Designing a minibinder against a DOMON-like domain

The binder covers a loop-rich surface of a DOMON-like domain-containing protein from Acetobacteraceae, where hydrophobic side chains lie among charged ones. All structures and binding outcomes here are computed, not measured.

Target sequence: MIPSTKPSINGTWAIERQLSSWSNDLFPRESMDLCVSLRIENGNLFYHSVNRTNPDAPPSHFRFDIPLDNRSHPFTGSQRFDHLRGRLLPDGALEILKLKDSAVVLAEIWRRDSDHLLFRWGVSCSAPRGPKAYTEYFSAIDPNGARSHAASF

Starting binder, 67 residues: MTLEEVKARMAEIKAEAAKLFDIEFYPFFSLIKKIDGLTHDEASEKIDDLDDEYKELKALKKELEAQ

Co-folded model of the target and the binder:
Amino acid sequence: MIPSTKPSINGTWAIERQLSSWSNDLFPRESMDLCVSLRIENGNLFYHSVNRTNPDAPPSHFRFDIPLDNRSHPFTGSQRFDHLRGRLLPDGALEILKLKDSAVVLAEIWRRDSDHLLFRWGVSCSAPRGPKAYTEYFSAIDPNGARSHAASF
Amino acid sequence: MTLEEVKARMAEIKAEAAKLFDIEFYPFFSLIKKIDGLTHDEASEKIDDLDDEYKELKALKKELEAQ
Repeated sequence: MIPSTKPSINGTWAIERQLSSWSNDLFPRESMDLCVSLRIENGNLFYHSVNRTNPDAPPSHFRFDIPLDNRSHPFTGSQRFDHLRGRLLPDGALEILKLKDSAVVLAEIWRRDSDHLLFRWGVSCSAPRGPKAYTEYFSAIDPNGARSHAASF
Repeated sequence: MTLEEVKARMAEIKAEAAKLFDIEFYPFFSLIKKIDGLTHDEASEKIDDLDDEYKELKALKKELEAQ
């Protein structure tokens, strides 16, 4: 991809578990199956993830929609956090903070790593035994997930 | 412990941990809809306890396999 404008993180992305790392040995890295849809329009982020890591359970869906105004917005779809805050950084990276009781419990940076890869670096700040970090790489996929690489959403 | 007992316990730990993970919000986020009554901190402590035991068993497994 040749950017005539700033590179976009918009798209549907599948995790590349061989490129990714997680600090906990029990993390199910061999079966990790995560797709993320990101869309930034008019200063709003639309986020939707589908986690299929446990094949014996229904896929886990997680969605949110926030303005990227660096202000805390209420969120009711999780028991881990009650607010979200997001912004675009000057280099085009996306910063997302997840907050509980006004304290950051999870911080994430999303950025393009290359023409083909999206990168997420995250830190869980609320763990009782100290912060946990992860680095995840994703490759672009068809928005419908089952089709060839023909372009469309 | 025998090698087979170590492997069996490691498999039990992985299965239990899988029920505690919400992969979207790791590593230690709540799986509350799978385990009623646990707070996020309690689930995180439980996962960390399992991870500690798993690391010990992993080291023992390597030692037993080298005999």

At the start, the binder's first helix rests on the target loop around Leu26. Its second helix runs past that loop and reaches target Arg80, Pro128, Arg129 and Lys132. Each step changes the reference, meaning the best design so far. Residues belong to the binder unless marked as the target's.

The first step puts asparagine in place of Ser44, which rests on target Pro128 from the second helix. According to the structural model, binding is essentially unaffected, and the reference stays. The binder shifts, and Asn44 only grazes target Arg80. Contacts gained by Tyr26 and Lys55 may offset those lost at target Pro128.

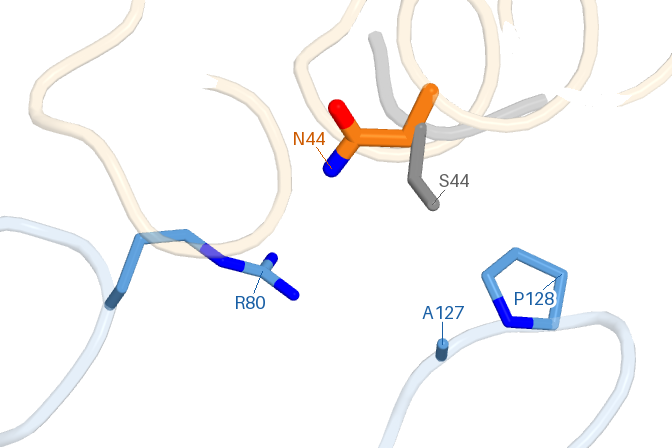
Asparagine in place of Ser44 near target Arg80, Ala127 and Pro128, with the old side chain gray, the new one orange and target residues blue. Each close-up shows one of several predicted models, with close polar atoms joined by dashes; a bond that most other predictions lack is treated as absent in the text.

Next comes isoleucine in place of Leu50, a second-helix residue that just brushes target Leu26. This is predicted to have little effect on binding and is not kept. Ile50 sits more firmly against that leucine, but Lys55 loses its salt bridge to target Asp25, so gains and losses may cancel.

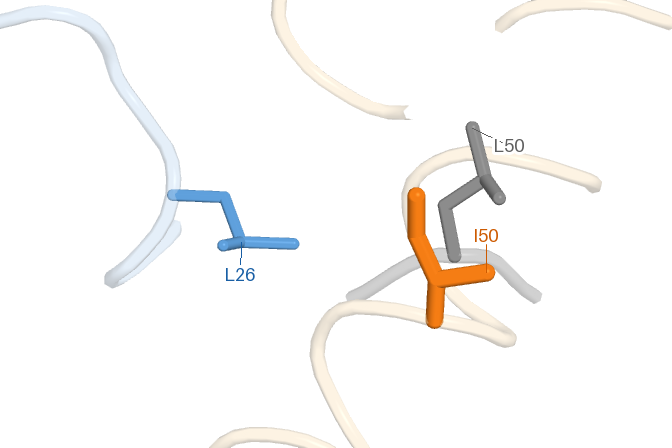
Isoleucine in place of Leu50, beside target Leu26.

Another step pairs arginine in place of Phe25, which has no lasting target contact, with proline in place of Leu50. Modelled with the target, the variant is seemingly a far weaker binder and is dropped. It has no reliable placement on the target. Proline may disrupt the second helix, though the arginine could also contribute.

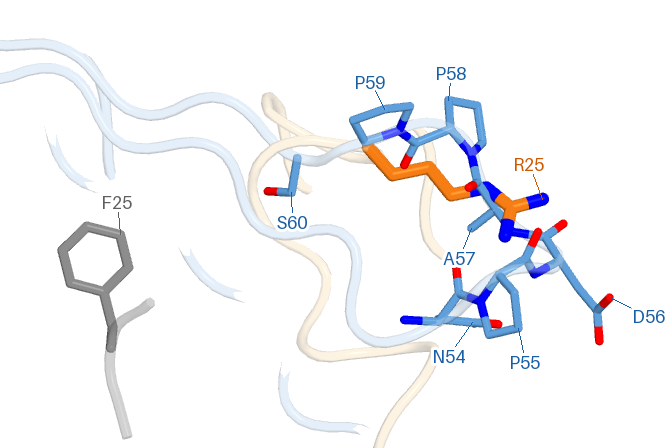
Arginine in place of Phe25, laid onto the earlier pose near the target stretch from Asn54 to Ser60.

The following change is isoleucine in place of Tyr54, whose ring lies against target Asp25 and Leu26. Predicted affinity falls relative to the reference, which stays. The model cannot place this variant with confidence. A shorter, branched side chain probably covers the loop less well than a flat ring.

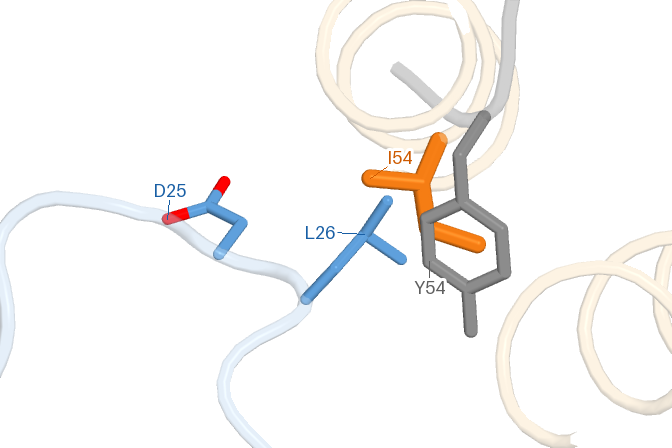
Isoleucine in place of Tyr54, beside target Asp25 and Leu26.

At the end of the first helix, leucine goes in place of Pro27 and tyrosine in place of Phe29, neither of which touches the target consistently. According to the structural model, binding increases greatly, and this becomes the reference. The binder shifts so that Tyr29 lies against target Phe62 and Phe81 and hydrogen-bonds to target Lys98, while Leu27 only skims target Arg80. The backbones of Phe28 and Ser30 now bond to target Ser78 and Gln79. Tyrosine suits an aromatic patch with a polar neighbor, and removing proline may free the backbone, but neither change is tested alone.

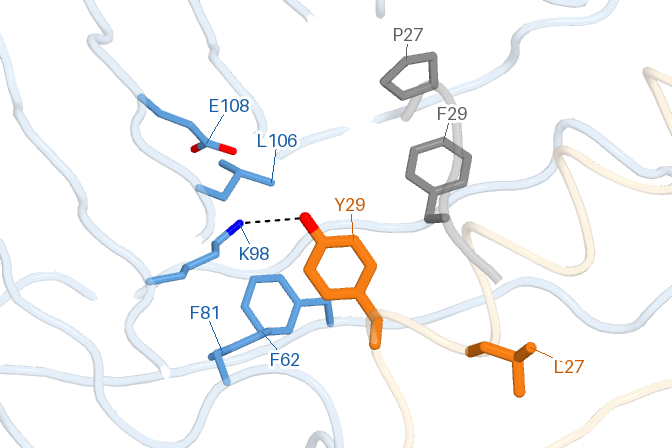
Tyrosine in place of Phe29 and leucine in place of Pro27 near target Phe62, Phe81 and Lys98, with the old binder laid onto the new pose.

On the second helix, isoleucine in place of Glu45 comes with threonine in place of Asp49. Both original acids form salt bridges with target Arg129. The pair is predicted to weaken binding and is set aside. Ile45 meets target Pro128, Thr49 hardly reaches the arginine, and a shift in pose takes Tyr29 off target Phe62. Lost charge pairing and the disturbed aromatic patch may both matter.

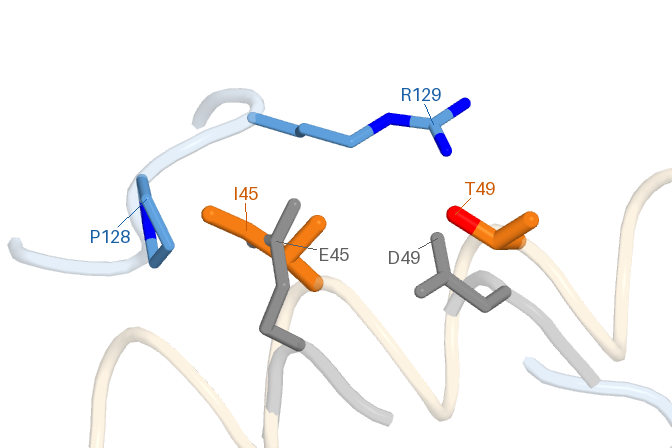
Isoleucine in place of Glu45 and threonine in place of Asp49, near target Pro128 and Arg129.

The next step combines aspartate in place of Glu45, a partner of target Arg129, with phenylalanine in place of Tyr54, which lies on target Leu26. The modelled variant is seemingly no different as a binder, so the reference stands. Asp45 keeps the salt bridge, and Phe54 covers target Asp25 and Leu26. Set beside the isoleucine result, this suggests that position 54 needs its ring more than its hydroxyl.

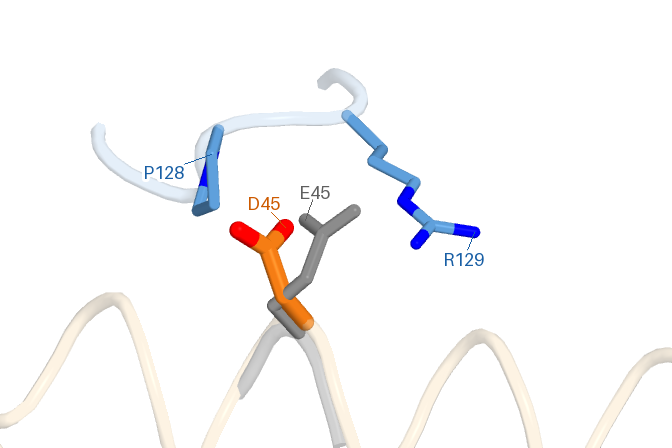
Aspartate in place of Glu45, near target Pro128 and Arg129.

Glycine in place of Ala18 is then tried with histidine in place of Phe28. The alanine grazes target Pro28, while the phenylalanine nestles against target Arg80, Phe81 and Leu106. Predicted affinity stays level, and neither change is kept. Gly18 makes no lasting contact. His28 retains the backbone bond to target Ser78 and hydrogen-bonds to target Arg80, perhaps making up for lost hydrophobic contact.

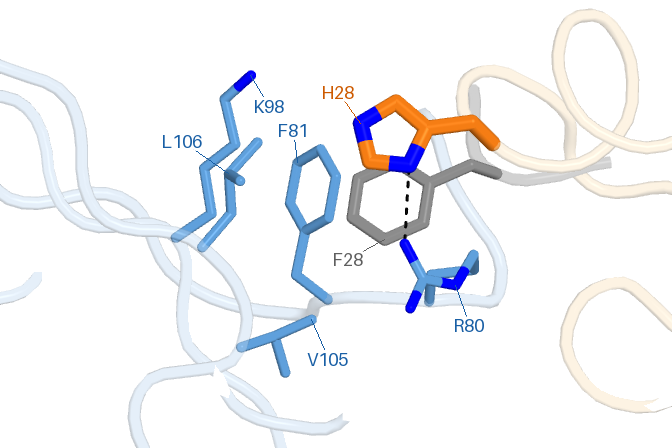
Histidine in place of Phe28, near target Arg80, Phe81 and Leu106.

The next changes are methionine in place of Asp48 and alanine in place of Asp51. Asp48 bonds to target Asn24 and Lys132, and Asp51 to the backbone of target Asp25. According to the structural model, binding decreases sharply, and the reference stays. No dependable pose emerges. Neither new side chain can replace those polar bonds, a likely cause, though their separate effects are unknown.

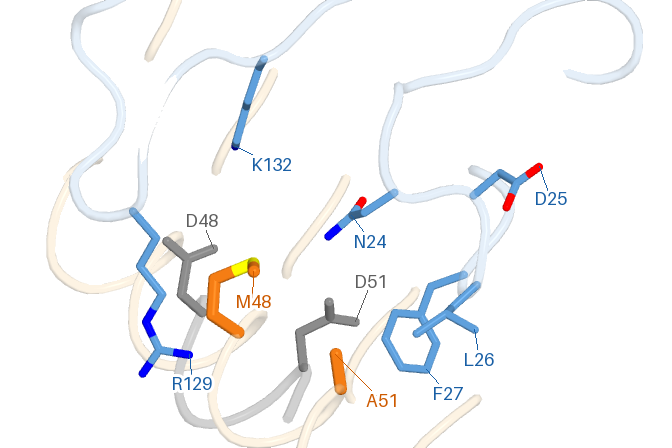
Methionine in place of Asp48 and alanine in place of Asp51, near target Asn24, Asp25, Arg129 and Lys132.

Isoleucine in place of Glu45 is now tried alone, at the residue paired with target Arg129. It is predicted to weaken binding and is not adopted. Ile45 leans on target Pro128, while Tyr29 loses target Phe81 and Lys98. In this setting, the hydrophobic contact apparently does not repay the lost salt bridge and the looser hold elsewhere.

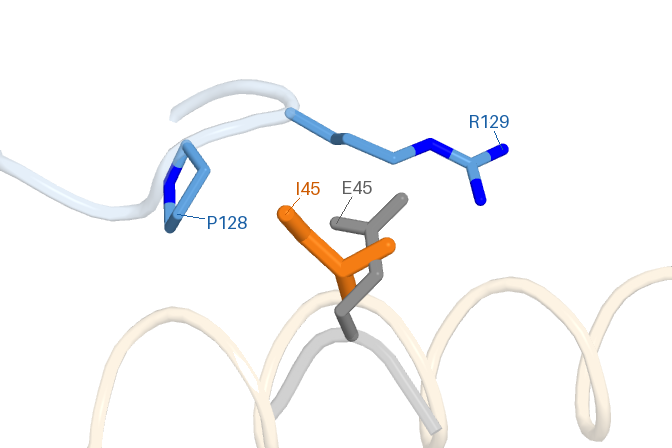
Isoleucine in place of Glu45, beside target Pro128 and Arg129.

Another step puts tyrosine in place of Asp41, which contacts target Arg80 and Pro128, and threonine in place of Asp51, which sits by target Asn24 and Asp25. The modelled variant seemingly binds about as well, leaving the reference unchanged. Tyr41 keeps the proline contact without the salt bridge to the arginine, and Thr51 hydrogen-bonds to target Asn24. Position 51 may need a polar group more than a charge.

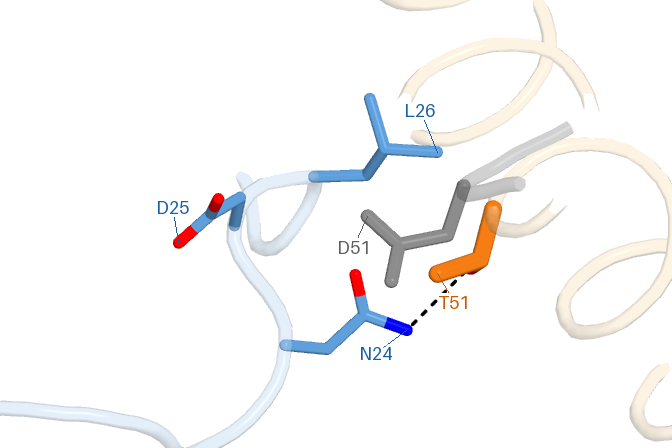
Threonine in place of Asp51, near target Asn24, Asp25 and Leu26.

Leucine in place of Phe21 follows, together with tryptophan in place of Ser44. Phe21 spans target Asn24, Leu26, Phe27 and Pro28, and Ser44 touches target Pro128. Predicted affinity falls, and the pair is dropped. Leu21 reaches only target Leu26. Trp44 contacts target Ala127, Pro128 and Lys132, but the binder shifts and Tyr29 leaves target Phe81. Lost coverage at 21 or added bulk at 44 could be responsible.

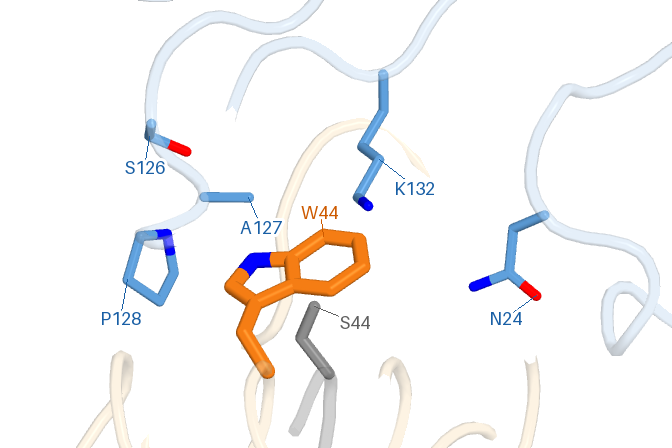
Tryptophan in place of Ser44, near target Ala127, Pro128 and Lys132.

The next step joins proline in place of Lys33, a loop residue lying against target Gln79, with isoleucine in place of Glu45, the partner of target Arg129. According to the structural model, binding increases, and both changes enter the reference. Pro33 scarcely touches the glutamine, Ile45 rests on target Pro128, and Asp51 gains hydrogen bonds to target Asn24 and the backbone of target Leu26. Since isoleucine alone fares worse, the proline appears to make the difference, perhaps by stiffening the loop. Whether it would help without the isoleucine is untested.

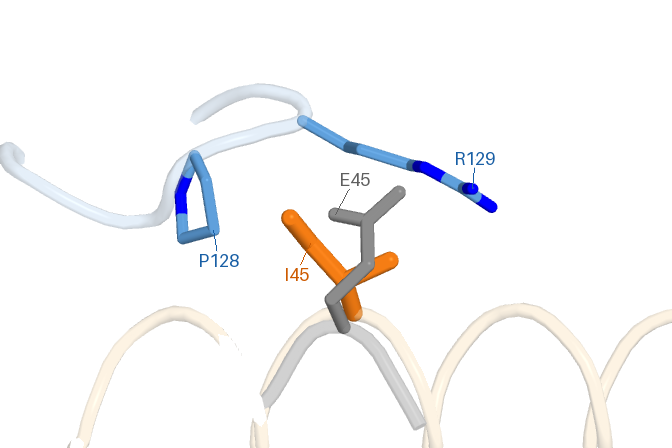
Isoleucine in place of Glu45, with target Pro128 and Arg129.

Isoleucine in place of Leu27, which skims target Arg80, is paired with glutamate in place of Asp51, which bonds to the target loop from Asn24 to Leu26. The pair is predicted to have little effect on binding and is not kept. Ile27 remains peripheral, and Glu51 preserves most of the aspartate's contacts, which probably explains the tolerance.

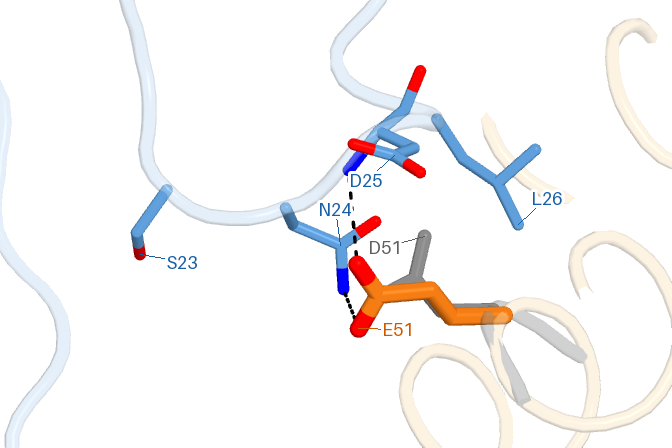
Glutamate in place of Asp51, near target Asn24, Asp25 and Leu26.

In the first helix, lysine goes in place of Glu24, which has no regular target contact. The modelled variant is seemingly a stronger binder and becomes the reference. Lys24 makes no regular contact either, although Asp51 no longer sits close to the like charge of target Asp25. Direct contacts do not explain the gain, which may come from overall charge or helix stability.

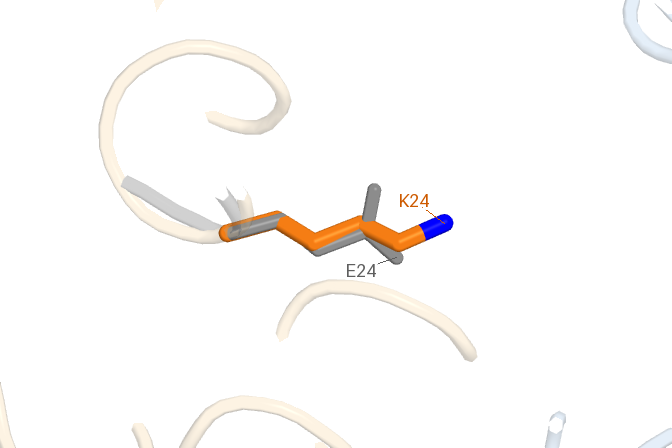
Lysine in place of Glu24, with no target residue close enough to be drawn.

Then leucine goes in place of Asp48, which bonds to target Asn24 and Lys132, and proline in place of Lys55, which lies against target Asp25. Predicted affinity falls steeply, and the reference stays. Leu48 touches target Pro128 and Arg129 but loses the polar bonds, Pro55 is out of contact, and Asp51 loses target Asn24. Both the missing acid and a proline within the helix are plausible causes.

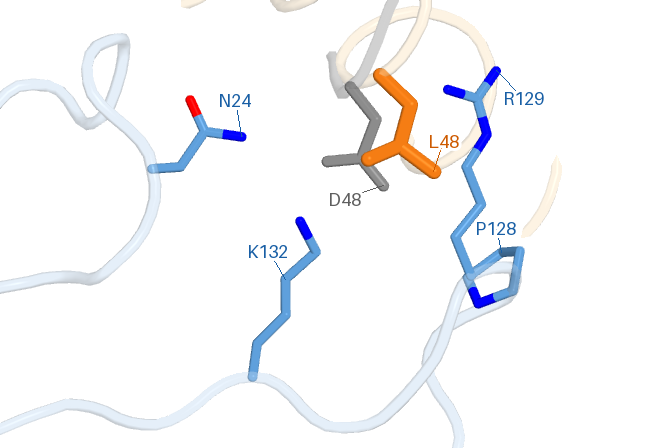
Leucine in place of Asp48, near target Asn24, Pro128, Arg129 and Lys132.

Next is glutamate in place of Phe28, the ring against target Arg80, Phe81 and Leu106. According to the structural model, binding is about the same, so the phenylalanine stays. Glu28 keeps the backbone bond to target Ser78 and forms salt bridges with target Arg80 and Lys98. This site is both hydrophobic and basic, and apparently accepts either chemistry.

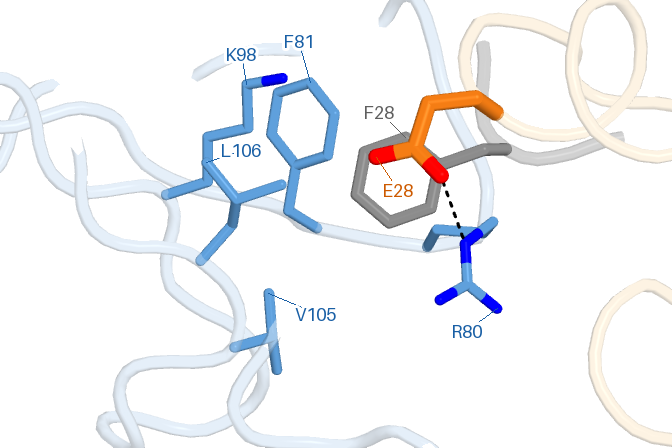
Glutamate in place of Phe28, near target Arg80, Phe81, Lys98 and Leu106.

Arginine in place of Tyr29 is combined with glycine in place of Leu31. The tyrosine engages target Phe62, Phe81 and Lys98, and the leucine covers target Gly77 and Ser78. The pair is predicted to weaken binding and is not kept. Arg29 retains only target Phe62, and Gly31 only its backbone bond to target Gln79. Both give up packing, and a positive charge may be ill suited near target Lys98.

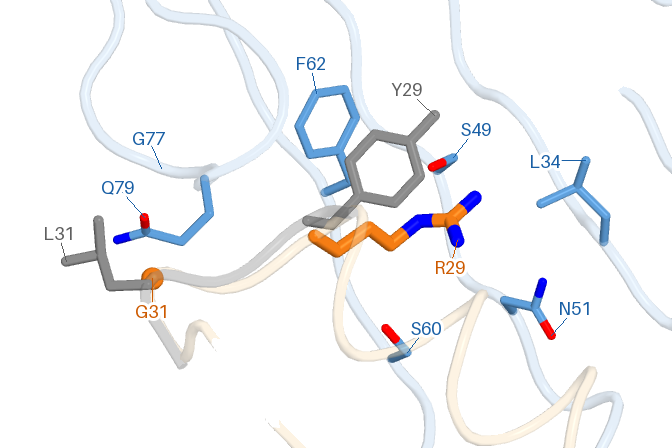
Arginine in place of Tyr29 and glycine in place of Leu31, near target Phe62, Gly77 and Gln79.

The best design overall carries Lys24, Leu27, Tyr29, Pro33 and Ile45. Its interface is modelled with confidence, and it is predicted to bind far better than the start.

Final binder: MTLEEVKARMAEIKAEAAKLFDIKFYLFYSLIPKIDGLTHDEASIKIDDLDDEYKELKALKKELEAQ

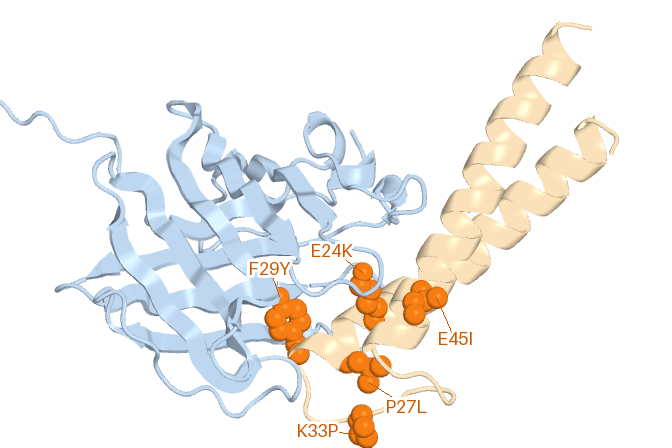
The whole final complex, with the target pale blue, the binder pale orange and side chains that differ from the start as orange spheres.

The predictions favor a binder that holds several patches of this target at once. Aromatic rings at 21 and 54 cover the loop around target Leu26. Tyrosine at 29 meets target Phe62, Phe81 and Lys98, while the backbone from 28 to 32 bonds to target Ser78 and Gln79. Aspartate at 48 bridges target Asn24 and Lys132, and Asp49 pairs with target Arg129. Position 51 accepts aspartate, glutamate or threonine, and position 28 accepts phenylalanine, histidine or glutamate. Lysine is favored at 24, and isoleucine at 45 only alongside Pro33.

The predictions argue against isoleucine at 54. Less certainly, because these changes come in pairs, they also disfavor proline within the second helix, hydrophobic residues at 48, alanine at 51, a bulky residue at 44, and the loss of side-chain packing at 21, 29 or 31.